Designing a minibinder for the OCT domain of Obg

The OCT domain of the GTPase Obg from Clostridium perfringens posed a problem of mixed chemistry. At the chosen site, helices set aromatic and aliphatic side chains among lysines and arginines, while neighboring strands interleaved hydrophobic residues with acidic ones. A binder had to cover the greasy surface without leaving charges or backbone groups buried and unpaired.

Target sequence: RFIPEDKKFTYTINPIEEDGLKVYVVEGSFVDRLLLAVNVNDPDSLRYFHKVLNNKGIFHELREMGIEDGDMVRLNDFEFEYLL

Starting minibinder, 91 residues: SDAGLTPEERRARARRELAEDFGRPEEELVDPAVEVEPPSPEDEEAARRVARRRGYTDYRAFVMRTPDGPTMRWTFSVNRREDVRERLARE

All structures were computed, and every verdict on binding came from a prediction about the interface rather than a measurement.

At the start, the binder's first helix placed A14, L18 and F22 against the target's helices, while binder E17 and D21 formed salt bridges with target R33 and K56. The binder's third strand paired with the backbone of target E81 and L83, and its third helix presented R54 to the acidic target residues E18, D19 and E79. Each candidate was made from the best design so far, called the template, and compared with it.

The first candidate, D21E with F76Y, ranked about level with the template. In the first helix, the longer glutamate kept the salt bridge to target K56 and the hydrogen bond to the K8 backbone. On the third strand, the phenylalanine had only grazed target F78 and E79, whereas tyrosine lay against V40 and F78 and hydrogen-bonded to N41 and the V40 backbone. The added bonds brought no net advantage, and neither replacement was kept.

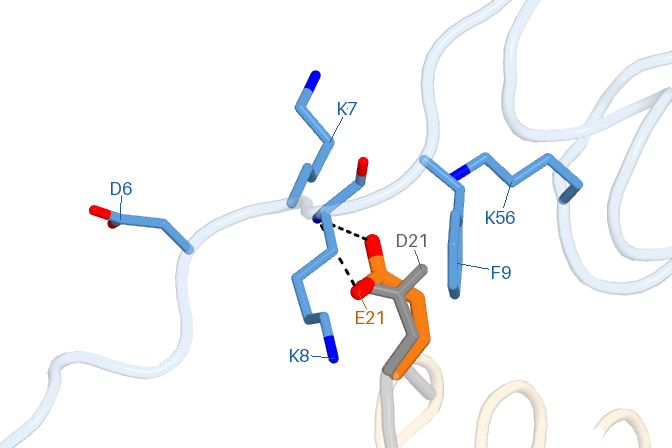
Binder D21E near target K7, K8, F9 and K56, with the old side chain gray, the new one orange and target residues blue. These views use one predicted model apiece and draw its polar contacts as dashes; a bond that most other predictions lack is treated as absent in the text.

M64H, on the second strand, was predicted to leave binding essentially unchanged. Methionine had rested against target L46 and H50, and histidine kept H50 while exchanging L46 for R47. This looked like an even trade, and the template retained methionine.

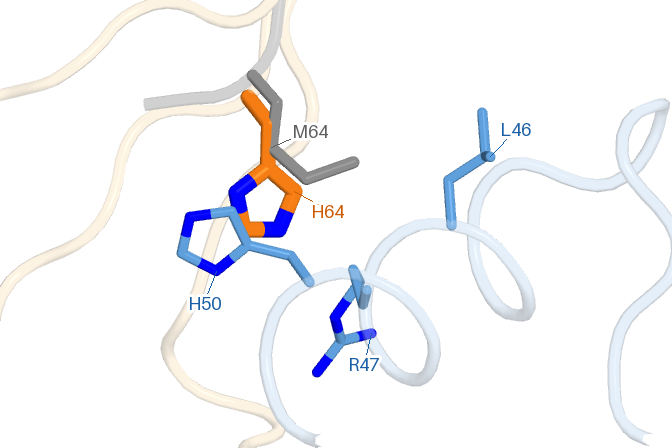
Binder M64H beside target L46, R47 and H50.

Combining E28W, R53K and R54Y gave a candidate that ranked lower. The tryptophan in the second helix gained contact with target K51 and N55. In the third helix, however, lysine lost the arginine's hydrogen bonds to the backbone of target D19 and G20, and tyrosine gave up salt bridges to E18, D19 and E79. Removing a positive charge from this acidic patch was a plausible cause, though it was not tested alone.

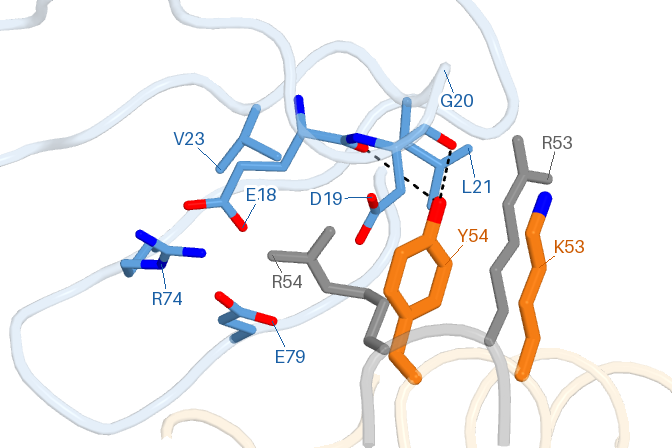
Binder R54Y and R53K with target E18, D19, G20, L21 and E79.

A14M, R60S and N79Y together were predicted to impair binding. Methionine in the first helix met the same target residues as alanine, R33, L36 and A37. Serine on the second strand still hydrogen-bonded to target N41 but lost the arginine's packing there and its bond to the V40 backbone. Tyrosine in the fourth helix found no lasting partner. The added bulk thus reached nothing new, although the blame could not be assigned to one replacement.

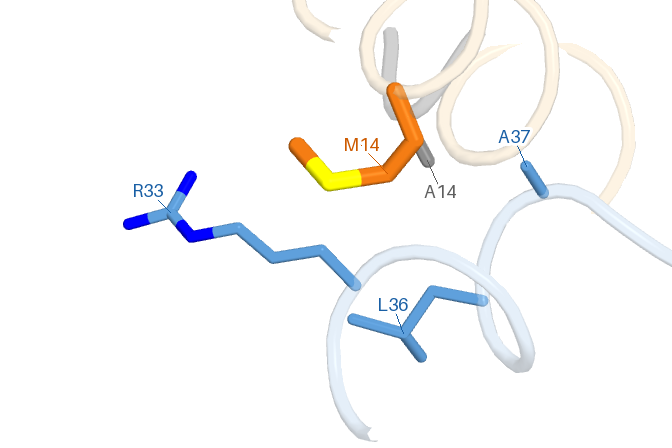
Binder A14M facing target R33, L36 and A37.

F22L, at the end of the first helix, ranked higher. Leucine touched the same target residues as phenylalanine: V52, N55 and K56. Nearby, binder D21 gained a hydrogen bond to the backbone of target F9, and binder R24 gained one to target N55. The smaller hydrophobic side chain may have let its polar neighbors settle closer. This candidate became the template.

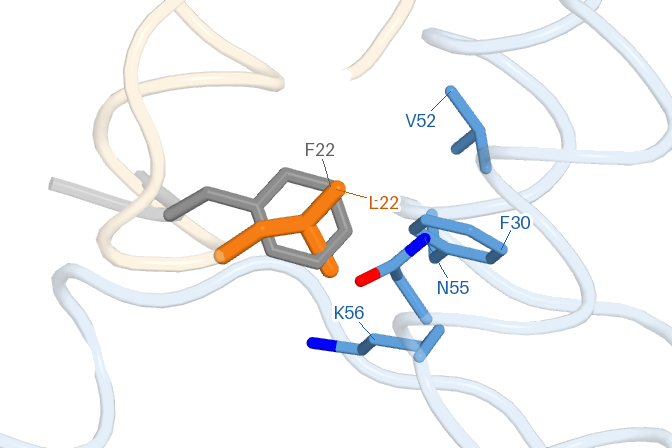
Binder F22L among target F30, V52, N55 and K56.

With L18I, the ranking hardly moved. This first-helix position stayed against target F30, R33 and L34, losing F9 and Y48 but gaining V52. The largely hydrophobic pocket apparently accepted either branching pattern, and leucine remained.

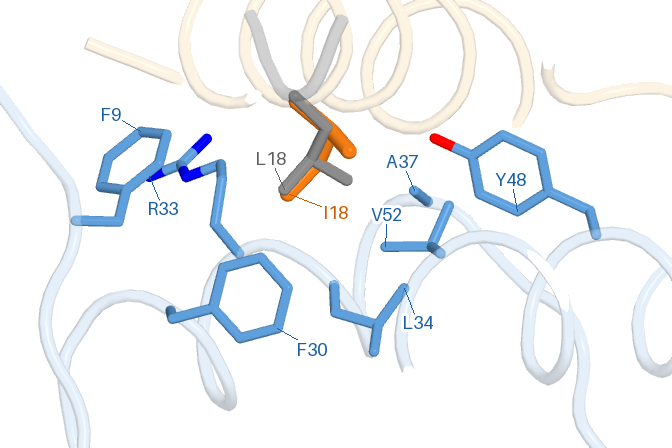
Binder L18I with target F9, F30, R33, L34, Y48 and V52.

The charge reversals E35R and R54E ranked worse as a pair. Position 35, on the first strand, had little contact with the target before or after. Binder R54, by contrast, had formed salt bridges with target E18, D19 and E79, and glutamate put a negative charge beside those same acids. Repulsion probably outweighed its new salt bridge to target R74.

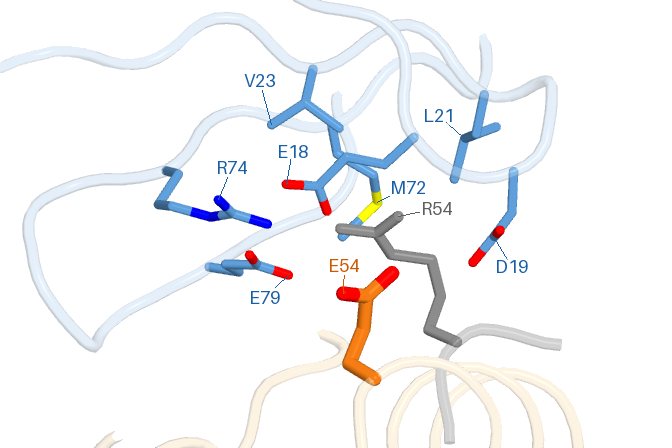
Binder R54E near target E18, D19, R74 and E79.

R15Q and L18M, both in the first helix, made little difference to predicted binding. Glutamine preserved the arginine's hydrogen bond to the backbone of target A37 and its packing against A37 and Y48, so those contacts did not seem to need a charge. Methionine occupied much the same pocket as leucine, trading target Y48 for V52. Neither was carried forward.

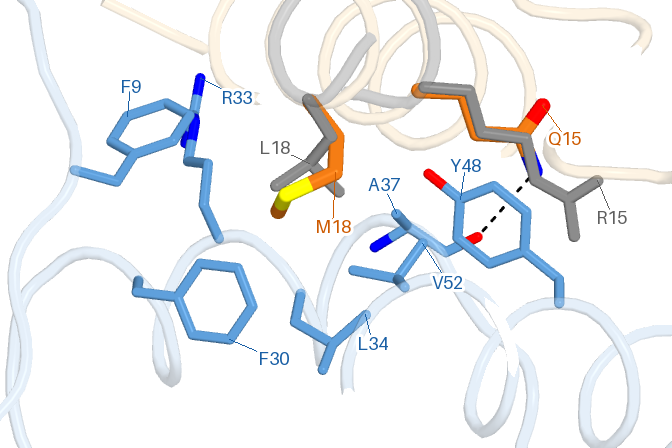
Binder L18M and R15Q beside target F30, L34, A37, Y48 and V52.

A candidate bearing E28D and V50I ranked alongside the template and did not replace it. The acid in the second helix remained at the fringe of target K51, and isoleucine in the third helix leaned on target M72 as valine had. Both replacements conserved chemistry and partners, which suited the outcome.

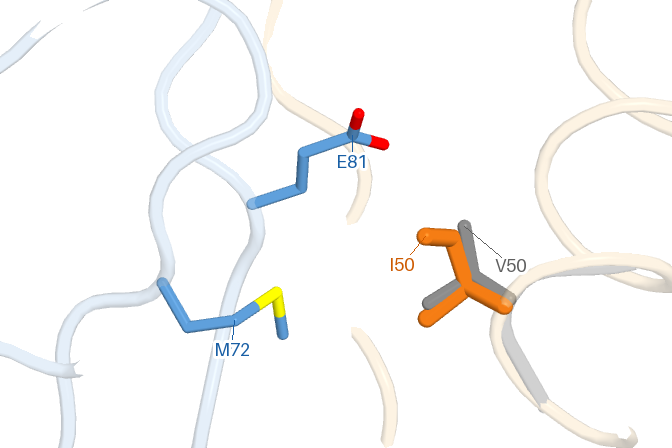
Binder V50I with target M72 and E81.

R60Y with W74R was predicted to impair binding. Tyrosine on the second strand added hydrogen bonds to target V40 and N41, and arginine on the third made a salt bridge to target E81, where tryptophan had simply packed. Yet binder T71 lost its backbone pairing with target L83, and binder M72 lost contact with target F49. Exchanging a large ring for a charge may have unsettled the strand, although the tyrosine could not be ruled out.

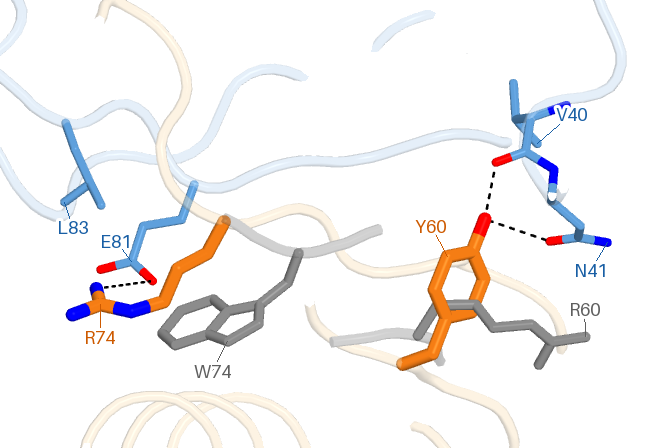
Binder R60Y and W74R near target V40, N41, E81 and L83.

The candidate with A33D and Y56W ranked far higher. Both positions lay in loops, and position 33 had no persistent target contact with either side chain. Tyrosine had hydrogen-bonded to target E79, whereas tryptophan lay against D77 and F78, and the binder shifted on the target. Binder L29 now reached target K51, and binder D31 bonded to target H50. The broader ring may have favored this new seating, but the replacements were not tested separately. Both entered the template.

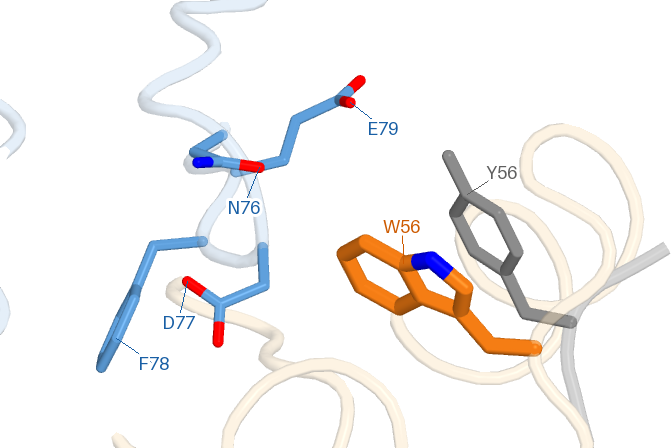
Binder Y56W beside target N76, D77, F78 and E79, with the old binder laid onto the new pose.

M64T ranked lower. Threonine on the second strand kept the contacts with target L46 and H50 and even added a hydrogen bond to H50. Meanwhile, binder D31 lost its own bond to that histidine, and binder L29 and D31 both came away from target K51. Since histidine had been tolerated here earlier, the trouble was perhaps threonine's short, branched shape more than its polarity.

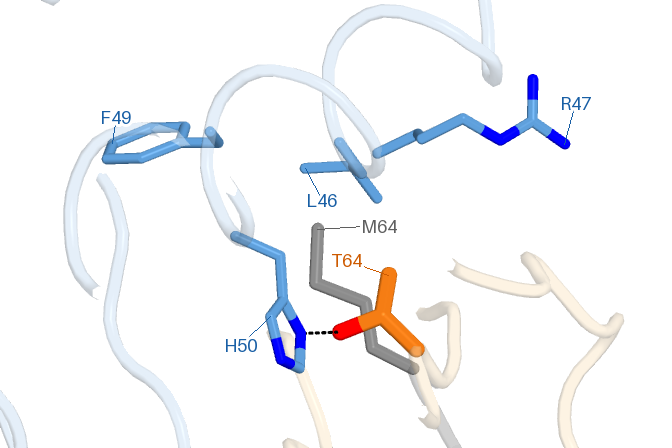
Binder M64T with target L46, R47, F49 and H50.

Together, D21Y, P70A and V84L ranked worse. Tyrosine in the first helix gave up the salt bridge to target K56 and lay instead against F30, R33 and L34. Alanine on the third strand lost the proline's contact with target Y82, while leucine in the fourth helix reached target D32 and L36. Such different partners suggested that the whole binder had been displaced, with no single replacement shown to be responsible.

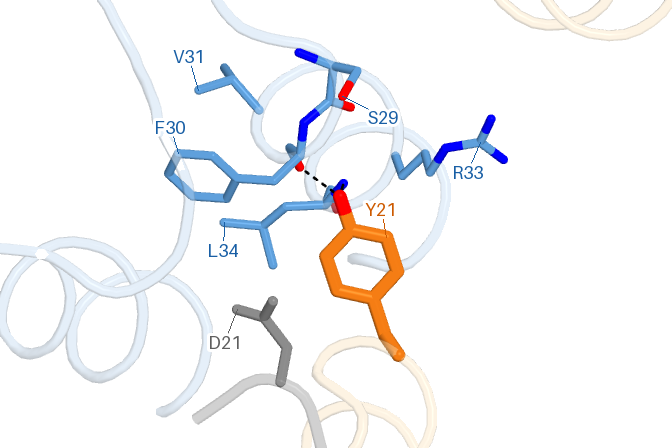
Binder D21Y near target S29, F30, R33 and L34, with the old binder laid onto the new pose.

R81Q, in the fourth helix, left the ranking much as it was. Glutamine stayed against target F78 but lost hydrogen bonds to D77 and to the backbone of L35 and V38. Binder R85 took over the bonds to target L35 and V38, which may have compensated. The template kept its arginine.

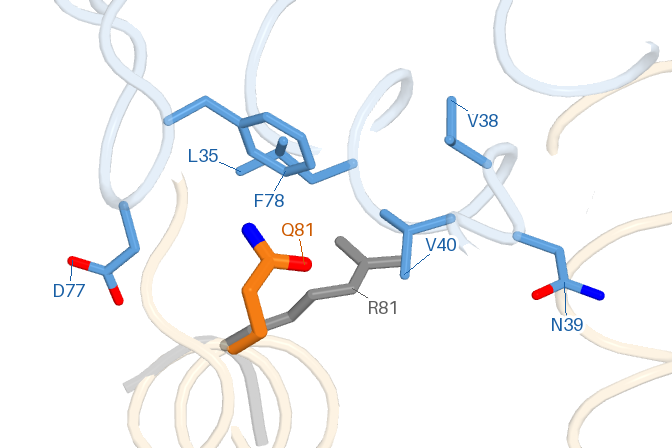
Binder R81Q among target L35, V38, D77 and F78.

F76Y paired with E91Q was predicted neither to improve nor to impair binding appreciably. On the third strand, tyrosine covered target V40 and F78 just as phenylalanine did in this template. Glutamine at the binder's C-terminus removed a negative charge near target D32, but that repulsion was perhaps weak at a chain end. The pair was set aside.

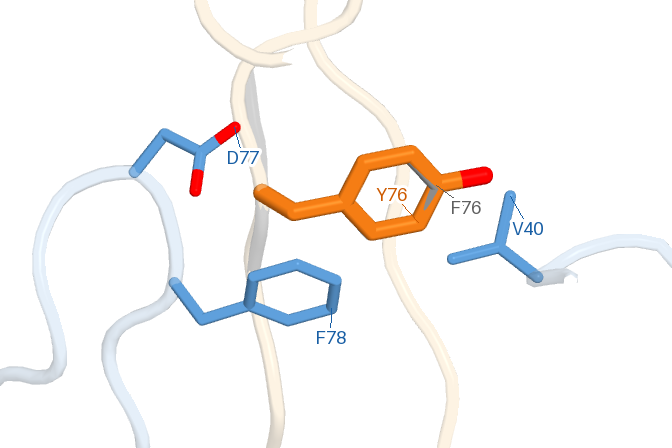
Binder F76Y facing target V40, D77 and F78.

P70T, F76Y and R85L in combination were predicted to improve binding. Each position kept its target partners: Y82 for threonine, V40 and F78 for tyrosine, and L36 for leucine in the fourth helix. Leucine plausibly suited that hydrophobic neighbor better than arginine, and earlier candidates containing F76Y had shown no gain. Still, the contacts did not reveal which replacement mattered, and all three passed into the template.

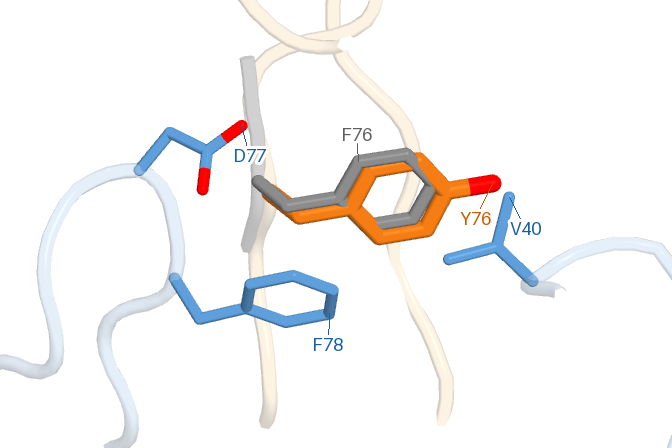
Binder F76Y with target V40, D77 and F78.

L18I with R81Y ranked lower. Isoleucine in the first helix gained target V52 but lost both F9 and F30. Tyrosine in the fourth helix kept target F78 and reached V38 and V40, at the cost of a salt bridge to D77. Because L18I and the uncharged R81Q had each been tolerated in earlier templates, neither branching nor lost charge was a sufficient explanation. The ring's bulk or the changed surroundings may have mattered.

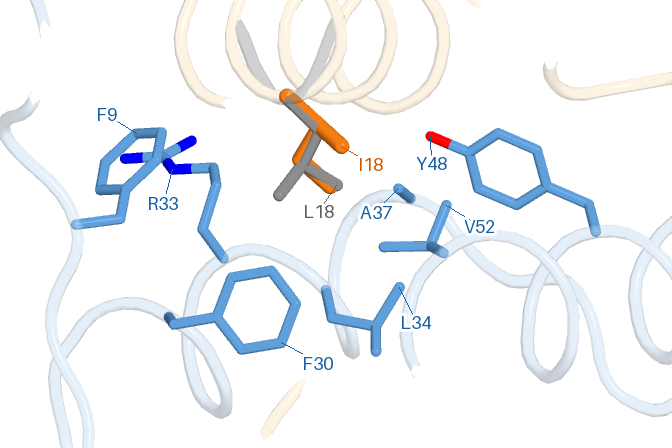
Binder L18I beside target F9, F30, R33, L34 and V52.

E20F, V34T and T71R produced no clear change in rank. Phenylalanine gave a previously unengaged first-helix position a contact with target E5, while threonine loosened a loop's hold on target R47 and H50. Arginine on the third strand kept the pairing with target L83, as might be expected of a bond between backbones. None was adopted.

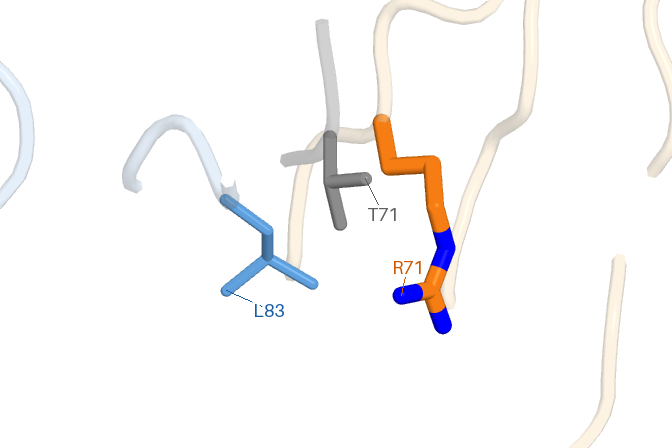
Binder T71R next to target L83.

D33Y ranked on a par with the template, which stayed unchanged. By this stage the loop aspartate hydrogen-bonded to target H50 and N54 and touched K51, whereas tyrosine made no stable contact. Binder D31 picked up target K51, and the backbone of binder V34 bonded to target R47, so the loop seemed able to compensate.

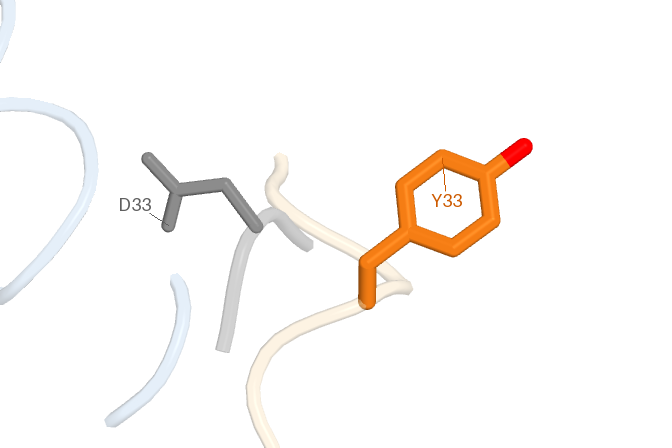
Binder D33Y, with the old binder laid onto the new pose and no target residue close enough to draw.

The best design overall carried F22L, A33D, Y56W, P70T, F76Y and R85L, and it ranked far higher than the start, with a confidently predicted interface.

Final sequence: SDAGLTPEERRARARRELAEDLGRPEEELVDPDVEVEPPSPEDEEAARRVARRRGWTDYRAFVMRTPDGTTMRWTYSVNRREDVLERLARE

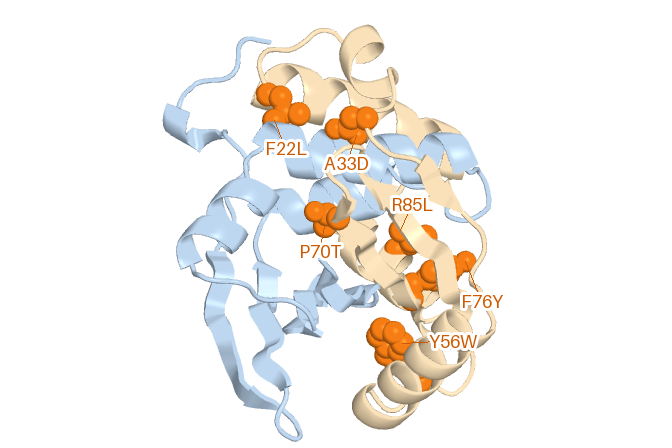
The whole final complex, with the target pale blue, the binder pale orange and side chains that differ from the start as orange spheres.

Against the target's helices, the predictions favored aliphatic side chains flanked by complementary charges. Binder L18 sat against target F9, F30 and L34, and leucine was preferred to phenylalanine at binder position 22, while binder E17 and D21 paired with target R33 and K56. Along the target's strand from D77 to L83, the favored design used backbone pairing backed by large hydrophobic side chains: binder M72 and W74 over target F80, and binder W56, W74 and Y76 around target F78. Binder R53 and R54 met the acidic patch at target E18 and E79, and binder L85 and L88 covered target L36.

The predictions argued against threonine at binder position 64, where methionine served. With less certainty, because the replacements came in groups, they also disfavored losing the positive charge at binder position 54, putting a charge in place of the ring at 74, and introducing tyrosine at 21 or 81. Overall, they favored well-fitted hydrophobic packing, matched charges and intact strand pairing over simply adding hydrogen bonds.